Engineer: This site on the winged helix-turn helix domain-containing protein from Caballeronia sordidicola mixes exposed hydrophobic side chains with arginines, so a binder has to cover greasy surface while accommodating positive charge.

The target sequence is MSPEAFDWIAAALQGEPQAYGFPGARWTSGTLEQLIERQFGVKYSRVYVRQIVLNLGLSLRLGRRLRE

The starting design, an 86-residue minibinder, is SEILTLTVGGETIRMPIGDEEQAYRAMTRVIFIILEAMREAAEGEDEDEIITITFGENEFTARVSDEDAVFDALLELIYAIRKALQ

Structure prediction before any mutation:
């Protein structure tokens, strides 16, 4: 998955699922899979979506680029 | 800053989250501990353990052997932390 796609997903998850047309108040792995498929046209496996979840958790430090 | 609490197998860890660096450290530690617990459950040890995560007013629970529930809880935690850091 490209860095640009990853950054888009990370930003989307800061919003509410309902803003993207998903029912409920919480993101799940299933809703994340659907968001990615709708936005990028790619249907990832369950295992790969889990890896994306882990990377989202670990990216907090990577998202801390030098700020001016 | 808010406190992230992780309880697995009767052991509780408390981690302050007030900025991105603390969030990264806490999240990394949570992921490591949870993955270790899941590996142990897959090997037949402590399959019935409950993972409990609290952060602010949020509480997320999952049986360690229920991988879908574990990853949904992690995703909810990530969302809650990112929202708190806005």
């Amino acid at each position: 998955m490209s860095p640009e796609a990853f950054d888009w997903i990370a930003a989307a998850l800061q919003g509410e699922p309902q803003a993207y047309g998903f029912p409920g108040a919480r993101w799940t792995s299933g809703t994340l899979e659907q968001l990615i498929e709708r936005q990028f046209g790619v249907k990832y496996s369950r295992v790969y979506v889990r890896q994306i979840v882990l990377n989202l958790g670990l990216s907090l430090r990577l998202g801390r680029r030098l700020r001016e | 800053s808010e406190i992230l609490t992780l309880t697995v197998g009767g052991e509780t860890i408390r981690m302050p989250i007030g900025d991105e660096e603390q969030a990264y450290r806490a999240m990394t530690r949570v992921i490591f501990i949870i993955l270790e617990a899941m590996r142990e459950a897959a090997e037949g040890e402590d399959e019935d353990e409950i993972i409990t995560i609290t952060f602010g007013e949020n509480e997320f629970t999952a049986r360690v052997s229920d991988e879908d529930a574990v990853f949904d809880a992690l995703l909810e935690l990530i969302y809650a932390i990112r929202k708190a850091l806005q």

How do they meet?

Analyst: The binder's first helix lies against target Leu54, Gly57 and Leu58. Its second runs from target Arg46 and Arg50, past Val53 and Trp27, to Gln14. All structures and binding changes here are computed, with no measurement to confirm them.

Engineer: What does Glu67Leu do in the binder's second helix?

Analyst: It is expected to enhance affinity. Glu67 forms a salt bridge with target Arg50, whereas leucine rests against that arginine, and binder Glu20 gains a salt bridge to target Arg64. Arginine's hydrocarbon stem may make a good nonpolar partner. This mutant becomes the current lead.

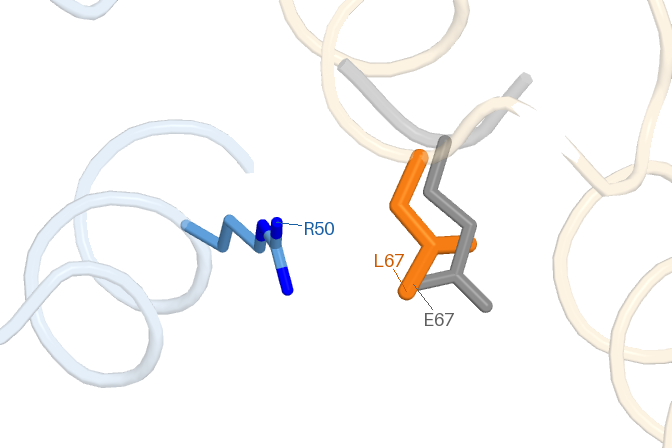
Glu67Leu beside target Arg50, with the old side chain gray, the new one orange and target residues blue. Each close-up shows one of several predicted models, with close polar atoms joined by dashes; the text goes by what most predictions agree on, which may be fewer bonds.

Engineer: And Asp48Gly, in a loop?

Analyst: Predicted binding is unchanged. Neither residue keeps contact with the target, though binder Gln86 loses a hydrogen bond to the backbone of target Gln14. The edit is dropped.

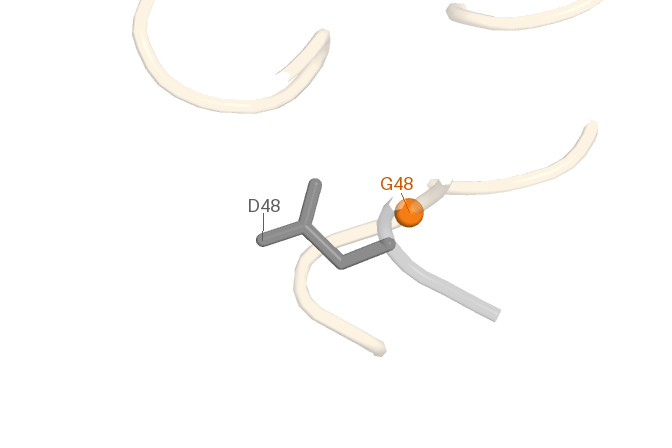
Asp48Gly, with no target residue near enough to draw.

Engineer: What about Glu20Phe + Asp72Met, one in each helix?

Analyst: Predicted binding is greatly reduced. In the current lead, Glu20 pairs with target Arg64 and Arg67, while Asp72 hydrogen-bonds to target Ser29 and its backbone. Neither replacement can supply that polar chemistry, but the mutant has no reliable modelled placement, and either edit could be responsible.

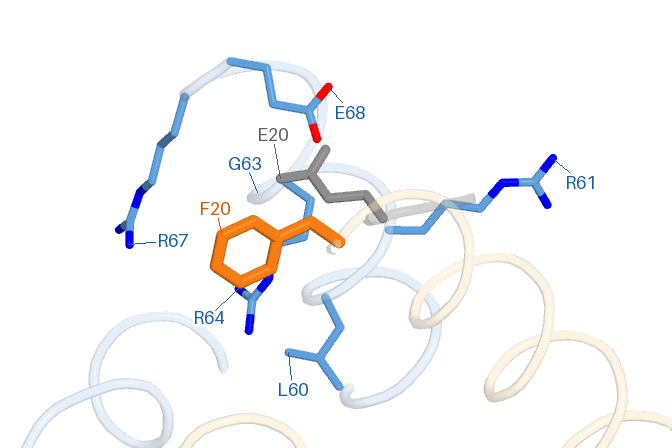
Glu20Phe near target Arg61, Arg64 and Arg67.

Engineer: How does Tyr24Arg + Arg82Met fare?

Analyst: The pair is expected to enhance affinity. On the first helix, position 24 trades contact with target Leu58 for a hydrogen bond to the Leu60 backbone. On the second, position 82 gives up a hydrogen bond to target Ala10's backbone and nestles among Leu13, Gln14, Leu60 and Leu62. Methionine plausibly suits that largely nonpolar patch, though the credit cannot be divided. Both edits enter the current lead.

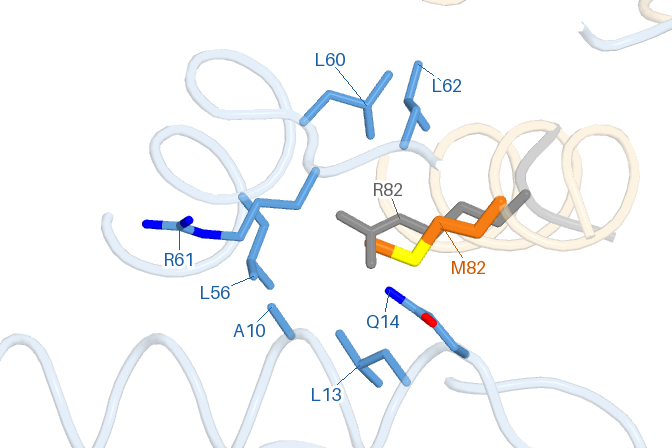
Arg82Met among target Ala10, Leu13, Gln14, Leu60 and Leu62.

Engineer: Suppose the first helix takes Arg24His + Thr28Asn.

Analyst: Predicted binding holds level. Histidine touches target Leu60 instead of bonding to its backbone, and asparagine meets target Leu58 as threonine does. That backbone bond therefore seems dispensable. Neither edit is kept.

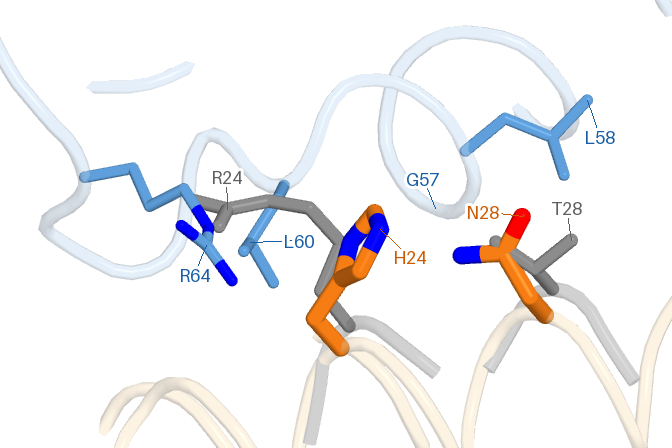
Arg24His + Thr28Asn near target Gly57, Leu58 and Leu60.

Engineer: Ala41Asn, further along that helix?

Analyst: No change in affinity is expected. Position 41 stays off the interface with either side chain, so the added amide has no target partner. Alanine stays.

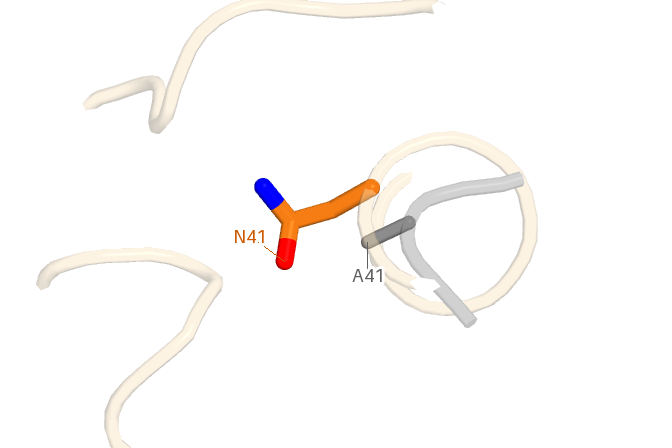
Ala41Asn, with no target residue within drawing range.

Engineer: What comes of Tyr79Ile + Gln86Asn, near the binder's C-terminus?

Analyst: Predicted binding is improved. Tyr79 lies against target Trp27, while isoleucine reaches both Trp27 and Leu13. Asn86 hydrogen-bonds to target Gln14 itself, where glutamine binds its backbone. Nearby, binder Met82 shifts from target Leu13 to Ala10, and binder Ile78 and Lys83 pick up target Val53 and Gln14, respectively. A compact branched residue may let this helix settle more snugly, but neither edit is isolated. The current lead now carries both.

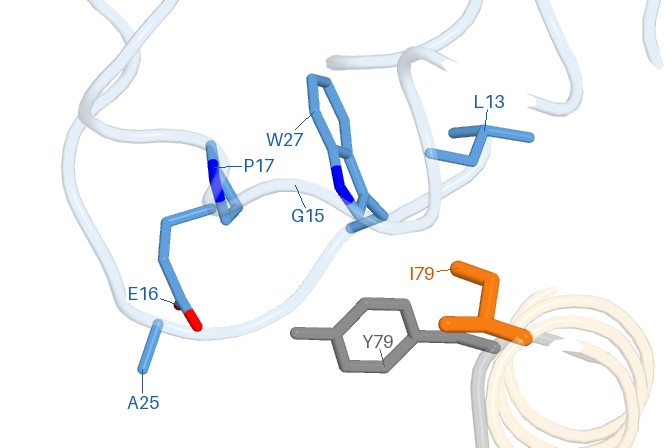
Tyr79Ile beside target Leu13 and Trp27.

Engineer: And Ile34Val + Lys83Arg?

Analyst: Predicted binding is about the same. Position 34, on the first helix, lacks a lasting target contact either way. Arg83 keeps lysine's contact with target Gln14, adding hydrogen bonds to the Gln14 and Gly15 backbone and a salt bridge to Glu16. Those additions bring no evident benefit, and the pair is left out.

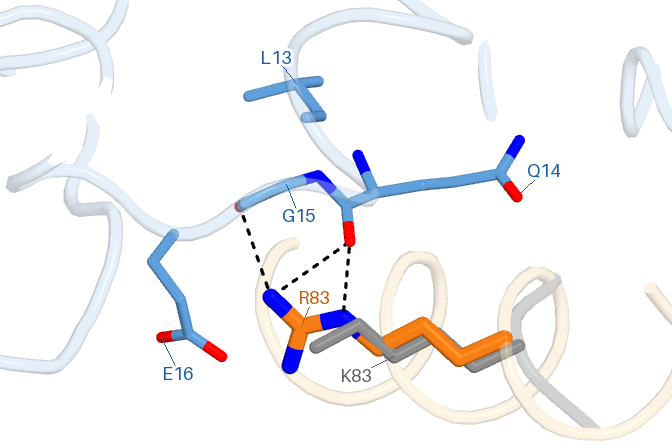
Lys83Arg beside target Gln14, Gly15 and Glu16.

Engineer: What happens with Thr28Leu + Ile79Trp?

Analyst: It is expected to reduce affinity sharply. Binder Leu28 only grazes target Leu58, which threonine rests against. Trp79 hydrogen-bonds to the target backbone at Leu13 and Gly15 and spreads over Glu16, Pro17, Arg26 and Trp27. Binder Met82 swaps target Ala10 for Leu13, and binder Lys83 leaves target Gln14. The bulky ring may displace the helix despite its extra contacts, although Leu28 could also be at fault.

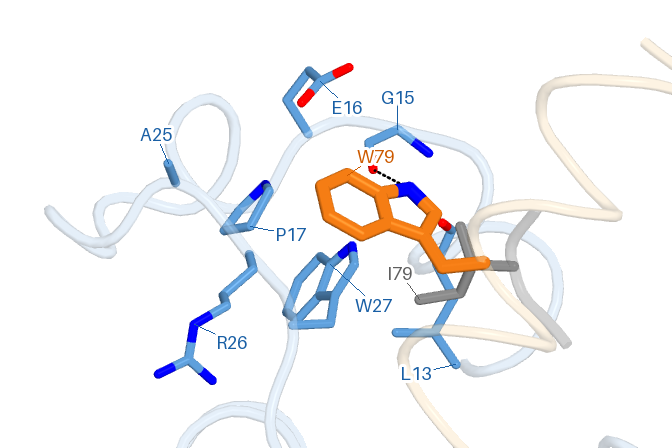
Ile79Trp among target Leu13, Gly15, Glu16, Pro17, Arg26 and Trp27.

Engineer: How about Ile31Leu, in the first helix?

Analyst: Predicted binding is reduced. Both isomers touch target Gly57 and Leu58, but binder Thr28 loses Leu58, while binder Glu20 gains target Leu62. Isoleucine's branching may seat the helix better on this surface, so Ile31 stays.

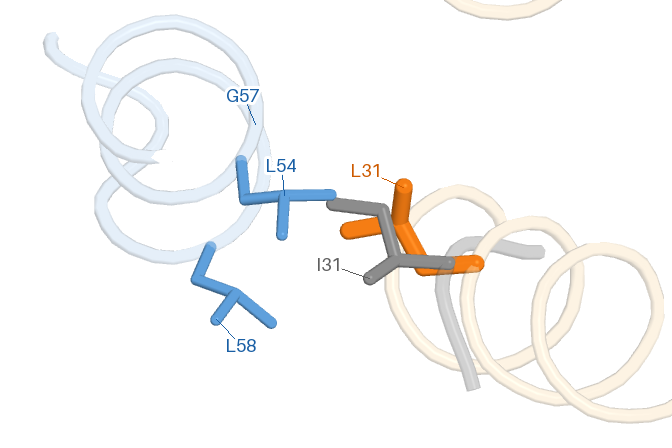
Ile31Leu near target Leu54, Gly57 and Leu58.

Engineer: Ile78Thr, in the second helix?

Analyst: Affinity is expected to stay much the same. Threonine retains target Leu56 and Gly57 but lets go of Val53. A smaller, more polar branched residue appears tolerable here, though the current lead keeps isoleucine.

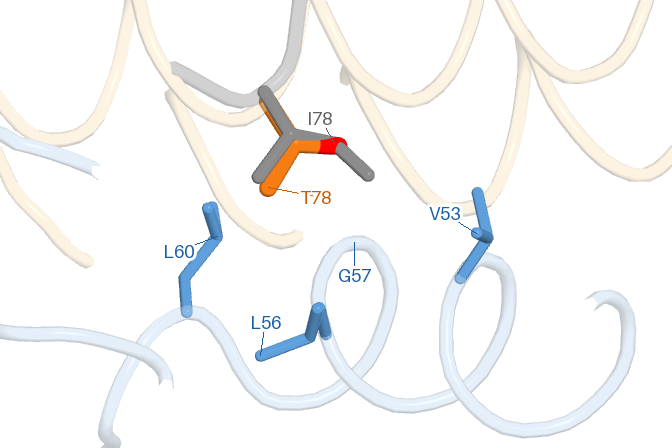
Ile78Thr near target Val53, Leu56 and Gly57.

Engineer: What does Leu67Met + Asp72Ile give?

Analyst: A large drop in predicted binding. Met67 leans on target Arg50 just as leucine does. Ile72 still touches target Thr28 but cannot make aspartate's hydrogen bonds to Ser29, and binder Leu75 loses target Leu32. Both mutants that replace Asp72 fare badly, which suggests it is an anchor, although each also carries another edit.

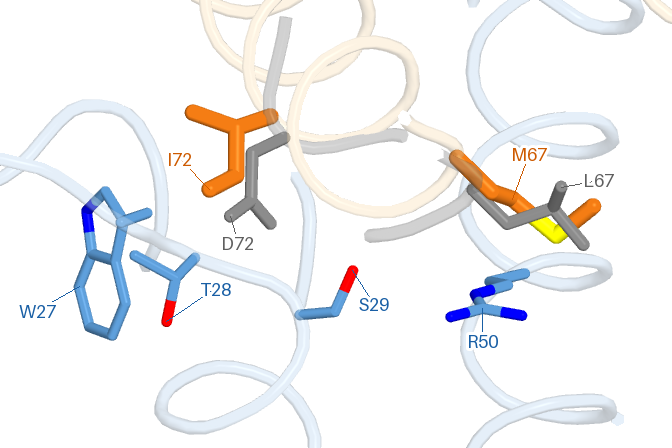
Leu67Met + Asp72Ile near target Trp27, Thr28, Ser29 and Arg50.

Engineer: And Thr28Ser + Ile81Val, each a little smaller?

Analyst: Predicted binding is unchanged. Binder Ser28 scarcely reaches target Leu58, Val81 preserves isoleucine's contact with target Leu60, and binder Arg24 gains a hydrogen bond to target Ser59's backbone. Loosening the Leu58 contact seems affordable here. Neither edit is adopted.

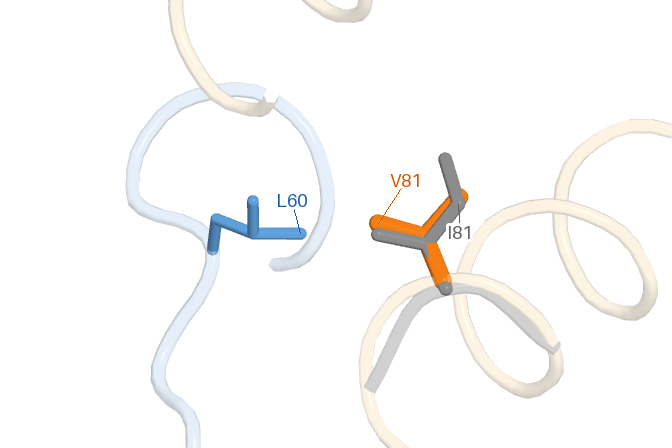
Ile81Val next to target Leu60.

Engineer: What about Ile81Val alone?

Analyst: Again, no shift in affinity is expected. Valine still meets target Leu60, so isoleucine's extra carbon apparently contributes little.

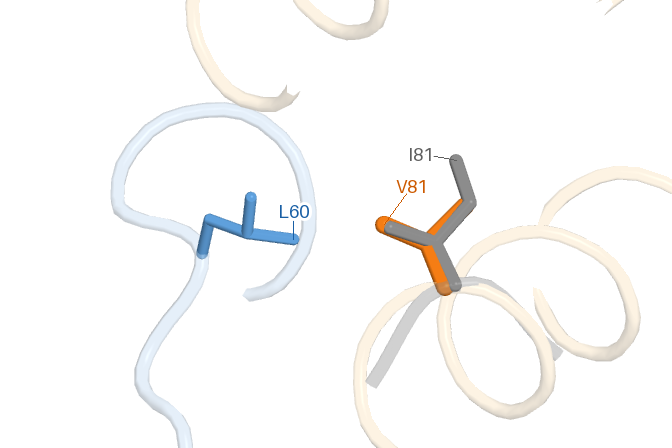
Ile81Val alongside target Leu60.

Engineer: And Lys83Arg by itself?

Analyst: Predicted binding stays level. Arginine again adds bonds to the target backbone at Gln14 and Gly15, plus the Glu16 salt bridge. At the interface's edge, such bonds may merely replace those made with water. Lysine stays.

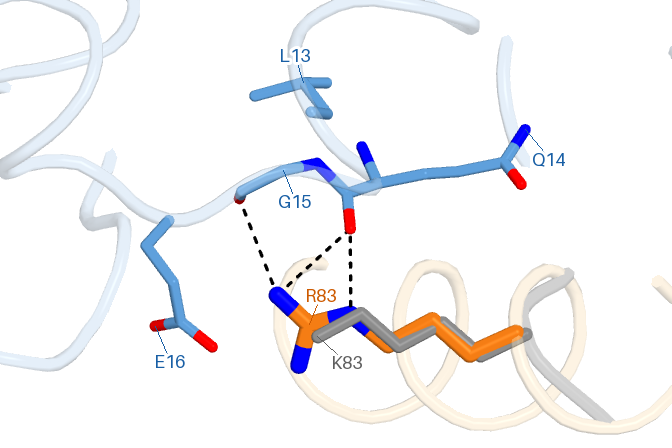
Lys83Arg near target Gln14, Gly15 and Glu16.

Engineer: How does Thr28Ser + Lys83Arg behave?

Analyst: It leaves predicted binding essentially unchanged. Serine again slackens the contact with target Leu58, arginine makes the same polar links, and binder Met82 loses target Ala10. Ser28 has now weakened that Leu58 contact twice without a net penalty, so the same weakening probably does not explain the Thr28Leu + Ile79Trp result.

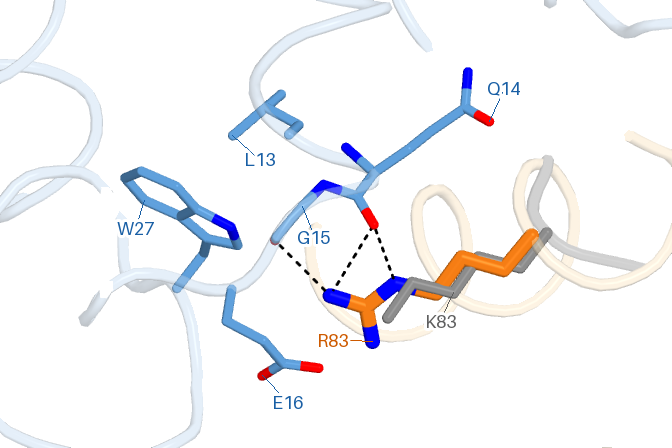
Lys83Arg with target Leu13, Gln14, Gly15, Glu16 and Trp27.

Engineer: What of Thr7Arg + Ala42Glu, in the first strand and first helix?

Analyst: The expected affinity is similar. Neither position engages the target before or after, so the new charges find no partner there, although binder Glu20 picks up target Leu62. The current lead stands.

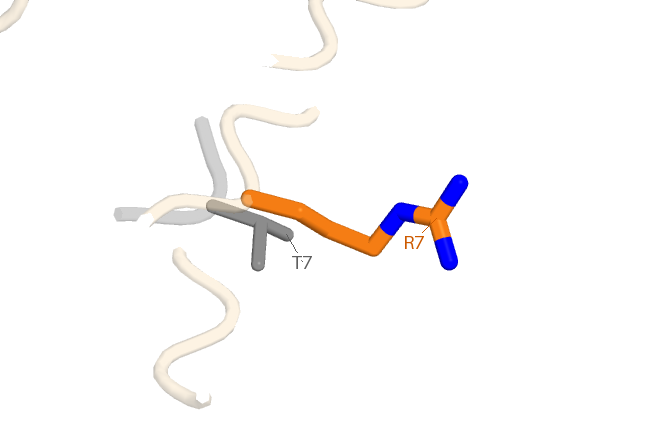
Thr7Arg, with no target residue close enough to show.

Engineer: And Ile31Phe + Phe71Ala?

Analyst: Predicted binding falls steeply. Phe71 covers target Arg50, Val53 and Leu54, whereas alanine reaches only Arg50. Position 31 keeps target Leu58 but exchanges Gly57 for Leu54. Binder Thr28 and Leu75 lose target Leu58 and Leu32, respectively, while binder Asp68 gains contact with target Arg46. The new ring seemingly cannot fill the space the old one leaves, but both edits may contribute, since even leucine at 31 is unfavorable.

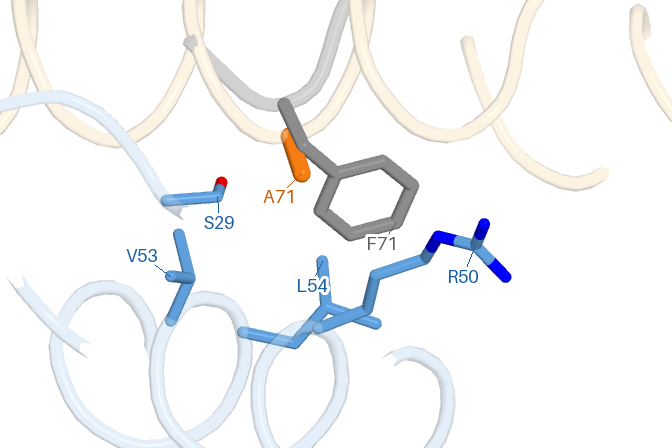
Phe71Ala facing target Arg50, Val53 and Leu54.

Engineer: What does Ala23Thr + Met82Leu do?

Analyst: Predicted binding is unaltered. On the first helix, Ala23 brushes target Leu60, while threonine rests on Leu62. Leu82 touches target Ala10 and Gln14 as methionine does, suggesting that either nonpolar residue serves. Neither edit is carried forward.

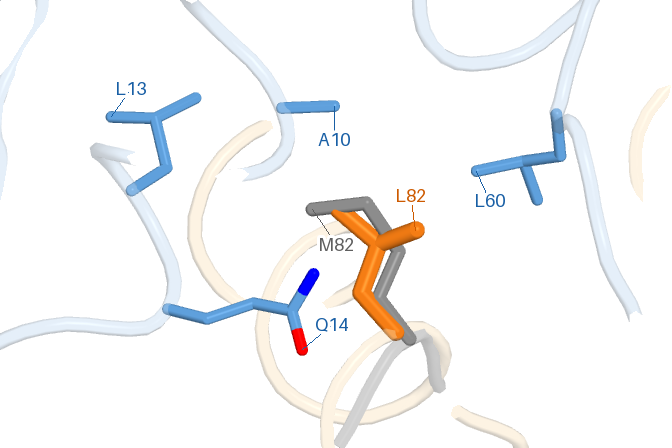
Met82Leu near target Ala10, Leu13, Gln14 and Leu60.

Engineer: Which design comes out best overall?

Analyst: The one carrying Tyr24Arg + Glu67Leu + Tyr79Ile + Arg82Met + Gln86Asn. Its predicted binding is far better than the starting design's, and its interface is modelled with confidence.

Its sequence is SEILTLTVGGETIRMPIGDEEQARRAMTRVIFIILEAMREAAEGEDEDEIITITFGENEFTARVSDLDAVFDALLELIIAIMKALN

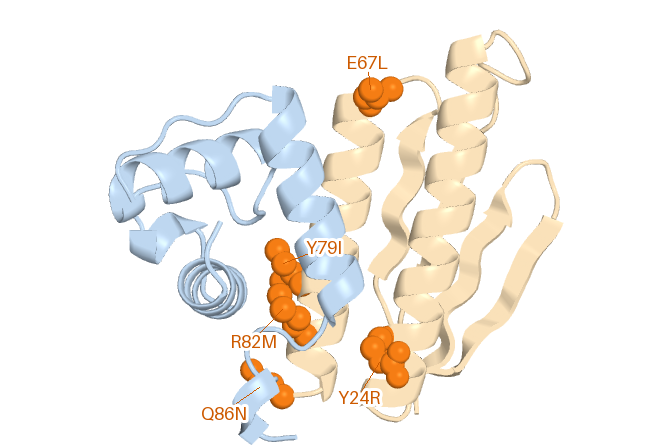
The final complex, with the target pale blue, the binder pale orange and side chains that differ from the start as orange spheres.

Engineer: So what does this target want from a binder?

Analyst: The predictions favor a nonpolar center held by well-placed acids. Binder Phe71, Leu75 and Ile78 cover the surface around target Val53, while Met27 and Ile31 lie over target Gly57. Position 71 appears to need a large hydrophobic side chain, and 31 prefers isoleucine to leucine. Among the acids, binder Asp72 bonds to target Ser29, Asp68 pairs with target Arg46 and Arg50, and Glu76 with target Arg26, though Asp68 and Glu76 are never varied.

Not every arginine needs another acid, since leucine at 67 is favored over glutamate beside target Arg50. Toward target Leu13, Gln14 and Trp27, the predictions favor medium-sized nonpolar residues, isoleucine at 79 and methionine or leucine at 82, with Asn86 as a polar partner. Binder Arg24 is a less certain asset, because it ends up near the like charge of target Arg61.

Positions 78 and 81 tolerate smaller side chains, while extra polar bonds at 83 and edits away from the interface bring no predicted gain. The changes to avoid are replacing Ile31 and, on the evidence of paired edits, making position 72 hydrophobic, shrinking Phe71 or putting tryptophan at 79.